The target is a CheW-like domain-containing protein from a BD1-7 clade bacterium.

Target sequence: MTQHLQQFLHVQCQQFDLLVPVSQIHEVVGSAAAGTQADQHTLRWRDETLPVMNLTAQLTGQADQQVGDYLILSGAEGNHNVAVGVSQVVNIESLAEDAFSEIPQLDFPFNDYFDKAYVHPQRQQCIYRLKDMTLLAEVGEPT

Starting binder sequence: MTYRERFNRLAEKLAEHLVKVIMADDIEKHKNSFEILKFIITNLGQEAYDKVYKGAKEYVDKYGSERAKENFKLLFSIIRKALDEKNQ

This is the structural model for those sequences.
Amino acid sequence: MTQHLQQFLHVQCQQFDLLVPVSQIHEVVGSAAAGTQADQHTLRWRDETLPVMNLTAQLTGQADQQVGDYLILSGAEGNHNVAVGVSQVVNIESLAEDAFSEIPQLDFPFNDYFDKAYVHPQRQQCIYRLKDMTLLAEVGEPT
Amino acid sequence: MTYRERFNRLAEKLAEHLVKVIMADDIEKHKNSFEILKFIITNLGQEAYDKVYKGAKEYVDKYGSERAKENFKLLFSIIRKALDEKNQ
């Protein structure tokens, strides 16, 4: 039986390498392409005004982190969209579910934002899979 | 809780998990857990390493058998090598 592969967008937030299922991403918008449509709080996208969540700032505790790319995802409970800011997009990975390992119970940020880890066999690298954003209560609704 | 407080708590939890591996009768049974802990520590960098090292050493010095002290030396040498390679 062919193993089922799922595609993930590999993104970076400073020291954190993350995987986001491509199926959860409505669009990726580069910060240069966003231009004046984006500020630190909102992004204008497809006739919507989306709240911005600067994920790099959340993970590093440094509020002035620059956003390289916005991932357009569904927000809390799926009622709205949110623009999740990351430092950059790296590539796409195709991985089966059994490629992932459990993360020990460590709380922030490893169990709060991530659900599994992928240990890259050749790169001595651990890449964390981002939880579905609909499950994160801290992402507010647009006003 | 501040980011600094969360980072310190994370280092304490990492040390607690690593001590369980160090204190185990057969550390080979914990190889997968050790690998994940190693990558998390090295991914977080030198400050995390220093805090985890200090916390684990204090516990092992106070409560550890001679075997646990040997395991401490072995496992931290592996983590240190991984950290040094990442910093290249």

All structures and outcomes described here are model predictions, and experiments might show something different.

## Trial 1: Phe39Tyr

Phe39Tyr, in the binder's second helix, is inferior by the score to the starting design, which remains the incumbent. Phe39 rests against Val119, Gln124 and Cys126 of the target. Tyrosine gives up the first two, packs against Cys126 and Tyr128, and hydrogen-bonds to target Asp17 and the backbone of Gln15, Asp17 and Cys126. These added bonds bring no benefit, and the contacts alone do not explain why.

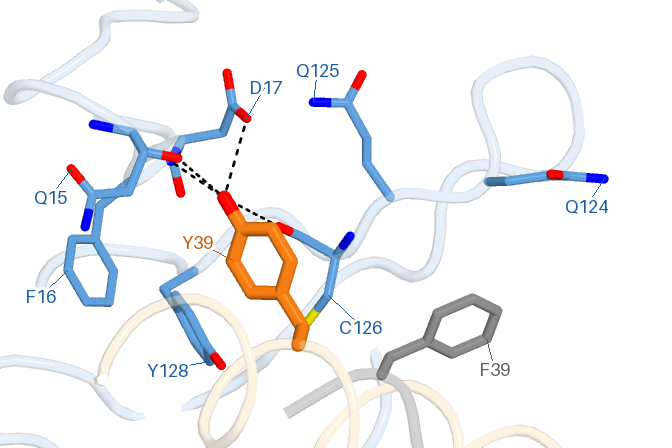
Phe39Tyr near target Asp17, Cys126 and Tyr128, with the old side chain in gray, the new one in orange and target residues in blue. These views use one predicted model apiece and draw its polar contacts as dashes; a bond that most other predictions lack is treated as absent in the text.

## Trial 2: Leu10Trp

With Leu10Trp, in the first helix, predicted affinity is higher, and this design becomes the incumbent. Leucine touches target Leu106 and Phe110, whereas tryptophan spreads across Leu59, Phe108, Pro109 and Phe110 and hydrogen-bonds to the Phe108 backbone. Binder Tyr3 meanwhile trades its packing on target Phe108 for Leu59. The indole probably suits this patch because it combines a broad nonpolar face with a hydrogen-bond donor.

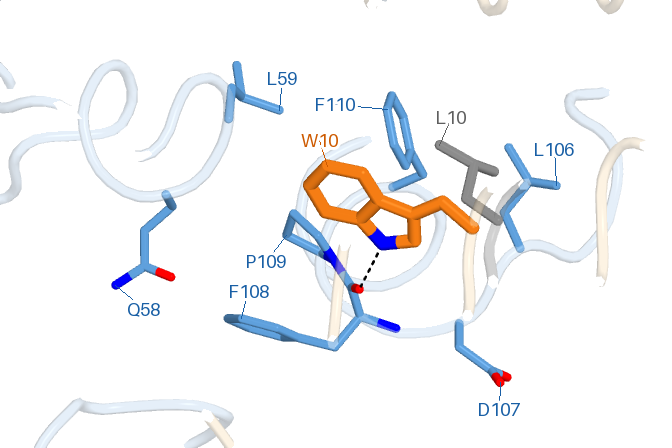
Leu10Trp with target Leu59, Leu106, Phe108, Pro109 and Phe110.

## Trial 3: His17Gln

His17Gln, further along the first helix, lowers predicted affinity and is not kept. Both side chains lie against target Pro104 and hydrogen-bond to the Gln105 backbone, and binder Asn43 even gains a contact with target Gln15. The loss therefore has no evident source in the contacts.

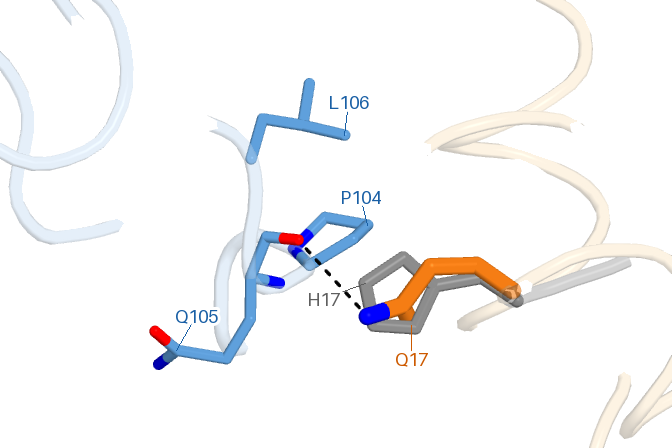
His17Gln beside target Pro104, Gln105 and Leu106.

## Trial 4: Leu44Phe

Leu44Phe, in the second helix, is far inferior by the score, so leucine stays. In the incumbent, Leu44 only grazes target Phe16, Leu59 and Phe110. Phenylalanine sits more firmly against Phe16 and Phe110, but binder Trp10 loses target Leu59 and Pro109, and binder Ile36 loses Pro104. The larger ring may wedge the surfaces apart, costing more than it gains locally.

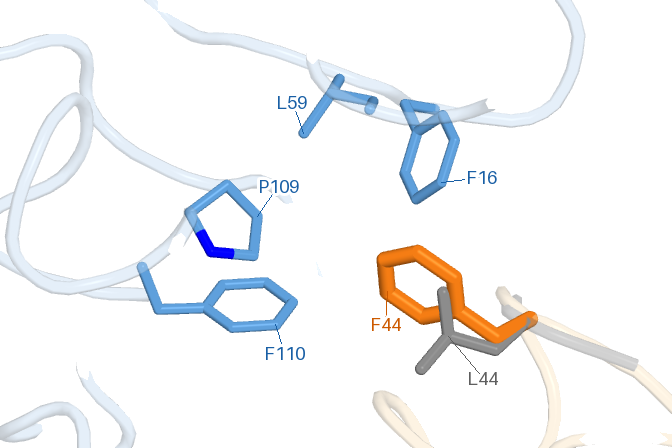
Leu44Phe with target Phe16, Leu59, Pro109 and Phe110.

## Trial 5: Arg9Asn

Arg9Asn, in the first helix, leaves predicted affinity about the same, and the incumbent stands. A salt bridge to target Asp107 becomes a hydrogen bond to the same residue, and binder Ile36 picks up target Cys126. A neutral polar partner for Asp107 appears sufficient at this position.

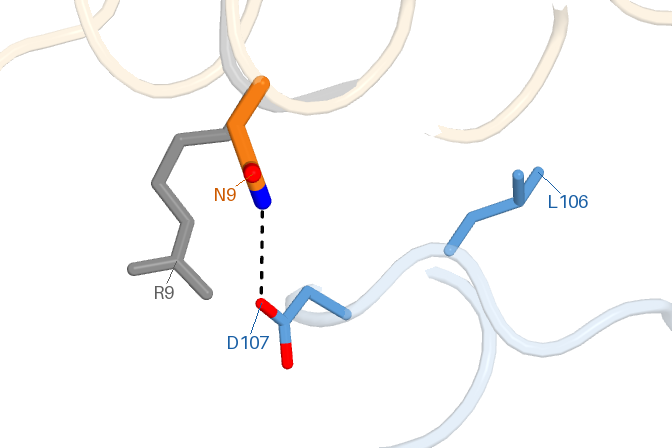
Arg9Asn next to target Leu106 and Asp107.

## Trial 6: Lys13Glu

For Lys13Glu, also in the first helix, predicted affinity is far lower, and the mutation is discarded. Lys13 lies against target Leu106; with glutamate, the binder can no longer be placed reliably on the target. Repulsion from nearby target Asp107, which forms a salt bridge with Lys13 in the starting design, may contribute, as may the loss of lysine's long aliphatic stem.

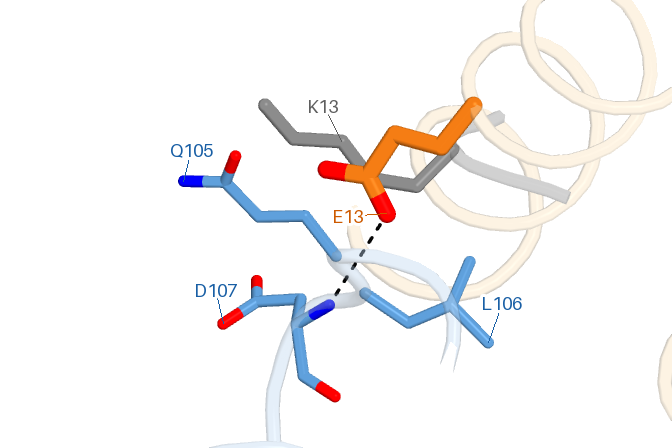
Lys13Glu near target Gln105, Leu106 and Asp107.

## Trial 7: Tyr3Asp

Tyr3Asp, at the start of the first helix, proves far inferior by the score and is dropped. Tyrosine covers target Leu59, Thr60 and Gly61 and hydrogen-bonds to the Leu59 backbone. The aspartate variant has no dependable modelled arrangement. A short, charged side chain presumably cannot replace the ring's surface or reach.

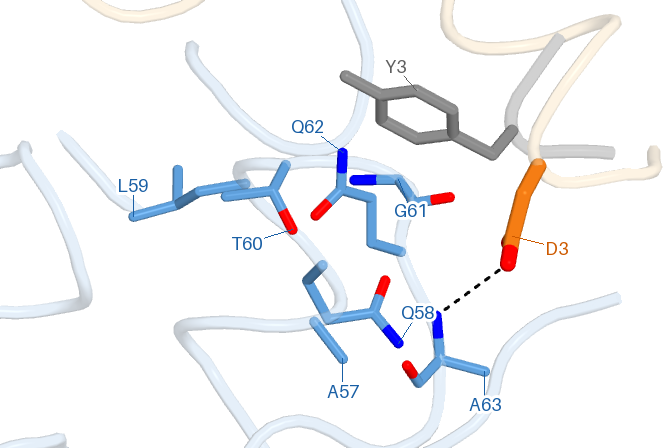
Tyr3Asp with target Leu59, Thr60 and Gly61.

## Trial 8: Lys13Met and Ile36Leu

Together, Lys13Met and Ile36Leu give far lower predicted affinity, and neither is retained. In the incumbent, Lys13 meets target Leu106, while Ile36, in the second helix, meets Pro104 and Val119. The double mutant's position on the target is uncertain. Methionine removes a charge and leucine moves a side-chain branch, but their effects cannot be separated.

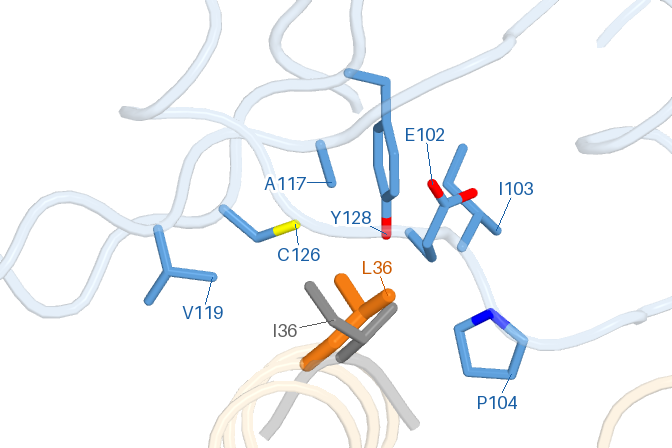
Ile36Leu with target Pro104, Ala117 and Val119.

## Trial 9: Lys13His

Lys13His is far inferior by the score, and lysine stays. Histidine still touches target Leu106, but other contacts shift. Binder Tyr3 and Trp10 both lose target Leu59 and engage Gln15 and Phe16, respectively, while binder Asn43 bonds to the target's Cys126 backbone. Since a largely neutral replacement also fares badly, charge repulsion cannot be the whole account of position 13. Lysine's length, flexibility and positive charge may together help seat the helix.

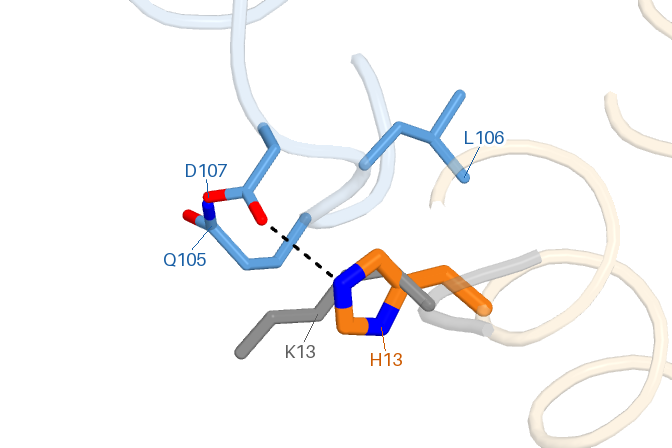
Lys13His beside target Gln105, Leu106 and Asp107.

## Trial 10: Lys57Glu

Predicted affinity is essentially unchanged by Lys57Glu, and the incumbent is retained. Neither side chain at this third-helix position makes a lasting contact with the target, which probably explains why reversing the charge matters so little.

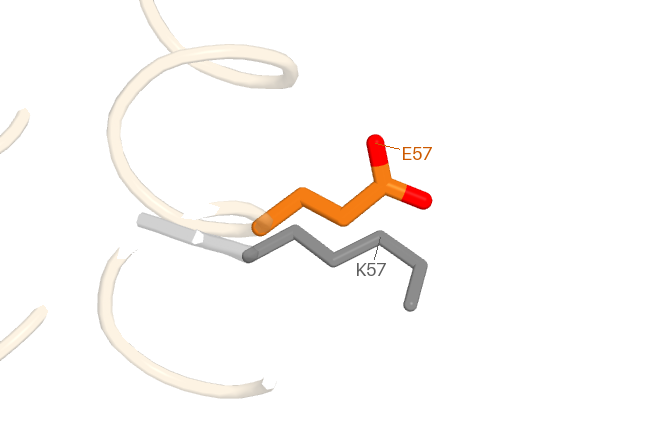
Lys57Glu, with no target residue close enough to be drawn.

## Trial 11: His17Gln and Phe39Asp

The combination of His17Gln and Phe39Asp is far superior by the score and becomes the incumbent. Gln17 keeps histidine's contacts with target Pro104 and Gln105. Where Phe39 lies against target Gln124, Gln125 and Cys126, aspartate retains Cys126 and hydrogen-bonds to Tyr128. Binder Asn32 gains a hydrogen bond to target Ser101, and both it and binder Glu35 now touch Val119. In exchange, binder Ile40 loses target Leu106, and binder Asn43 loses its bond to Tyr128.

A smaller residue at 39 may let the second helix settle against the target's strands. His17Gln alone is unfavorable in trial 3, which points toward position 39, but Phe39Asp is not tested alone and the gain may require both mutations.

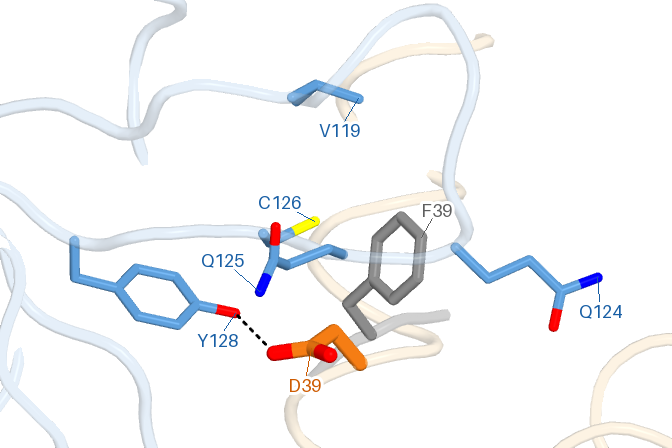
Phe39Asp with target Val119, Gln124, Cys126 and Tyr128.

## Trial 12: Asp39Asn

Asp39Asn is about level with the incumbent by the score, so aspartate is kept. Asparagine preserves both the packing against target Cys126 and the hydrogen bond to Tyr128. This suggests that compact size and hydrogen bonding matter more here than negative charge.

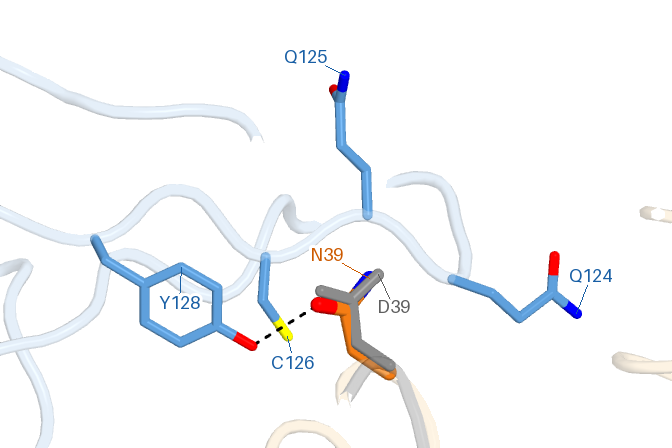
Asp39Asn beside target Cys126 and Tyr128.

## Trial 13: Tyr3Ile

Predicted affinity is lower with Tyr3Ile, which is not adopted. Isoleucine reaches only target Gly61, giving up Leu59, its backbone hydrogen bond, and Thr60. Binder Trp10 also loses its packing and hydrogen bond with target Phe108, and target Tyr128 passes from binder Ile40 to Ile36. Taken with the aspartate result, this implies that position 3 benefits from tyrosine's reach and hydroxyl, and that hydrophobicity is not enough.

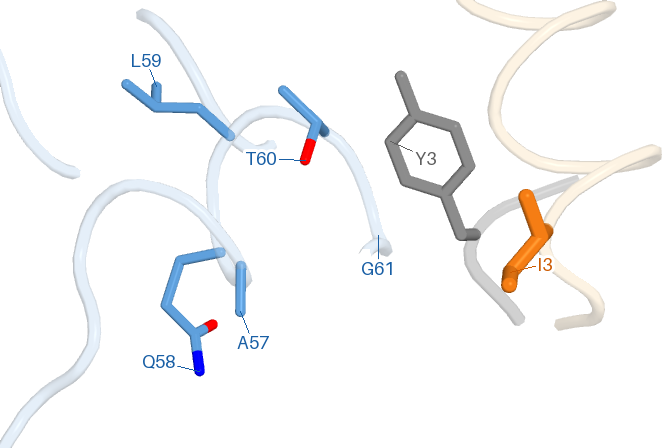
Tyr3Ile with target Leu59, Thr60 and Gly61.

## Trial 14: Lys38Met

Lys38Met, in the second helix, raises predicted affinity and gives a new incumbent. Lysine and methionine both merely brush target Gln124, so the contacts offer no explanation. Removing a charge at the interface edge could help, though this is conjecture.

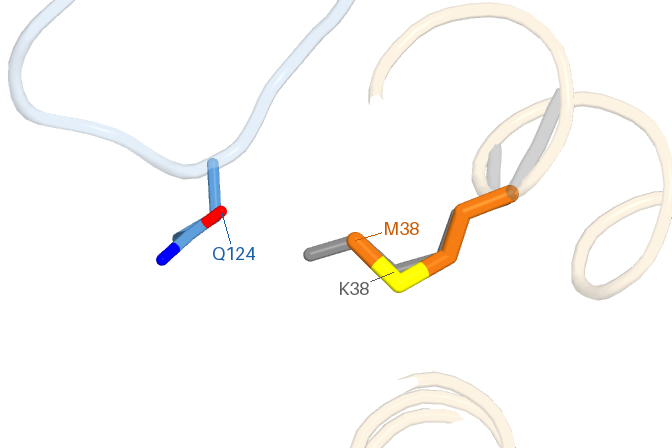
Lys38Met near target Gln124.

## Trial 15: Arg6Ser and Met38Ser

Arg6Ser with Met38Ser is inferior by the score, and the incumbent stands. Arg6, in the first helix, lies against target Phe108, which serine scarcely reaches, and Ser38 loses the faint contact with target Gln124. Binder Tyr3 also loses its packing and hydrogen bond with target Leu59, and binder Arg9 its salt bridge to Asp107. The first helix seems to loosen, but neither mutation can be blamed individually.

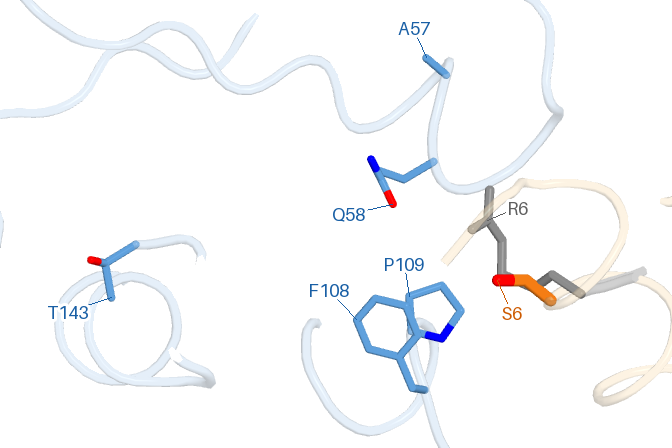
Arg6Ser near target Gln58, Phe108 and Pro109.

## Trial 16: Leu37Phe and Asp39Leu

Pairing Leu37Phe with Asp39Leu yields far lower predicted affinity, and both are rejected. In the incumbent's second helix, Leu37 touches target Pro104, while Asp39 touches Cys126 and bonds to Tyr128. No convincing complex emerges for the variant. Crowding at Pro104 and the lost hydrogen bond are both plausible causes, and this trial cannot distinguish them.

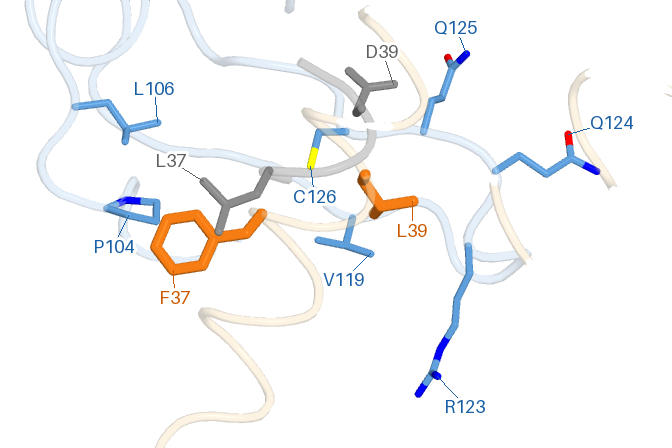
Leu37Phe and Asp39Leu with target Pro104, Val119, Gln124 and Cys126.

## What the target favors

The best design is the incumbent from trial 14, carrying Leu10Trp, His17Gln, Lys38Met and Phe39Asp. It is far superior to the starting design by the score, and its interface is predicted with confidence.

Final binder sequence: MTYRERFNRWAEKLAEQLVKVIMADDIEKHKNSFEILMDIITNLGQEAYDKVYKGAKEYVDKYGSERAKENFKLLFSIIRKALDEKNQ

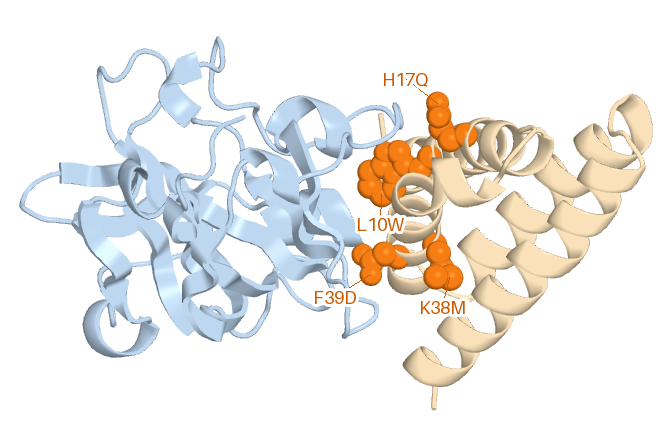
The final complex, with the target in pale blue, the binder in pale orange and side chains that differ from the start as orange spheres.

On the binder's first helix, the predictions favor two large aromatic residues that also hydrogen-bond to the target backbone: Tyr3 at Leu59 and Trp10 at Phe108. Lysine is preferred at 13, where it joins binder Leu14 against target Leu106. Binder Arg6 covers target Phe108, and position 9 can meet target Asp107 with arginine or asparagine. Gln17 bonds to the target's Gln105 backbone, but is supported only in combination with the change at 39.

On the second helix, they favor aliphatic residues at 36, 37 and 40 against target Pro104, Val119, Phe110 and Tyr128, and a small polar residue, aspartate or asparagine, at 39 to bond with Tyr128. Methionine is preferred to lysine at 38, for unclear reasons. The predictions argue against shortening Tyr3, replacing Lys13, placing tyrosine at 39 or enlarging Leu44 to phenylalanine, whose local gain comes with lost contacts on both helices.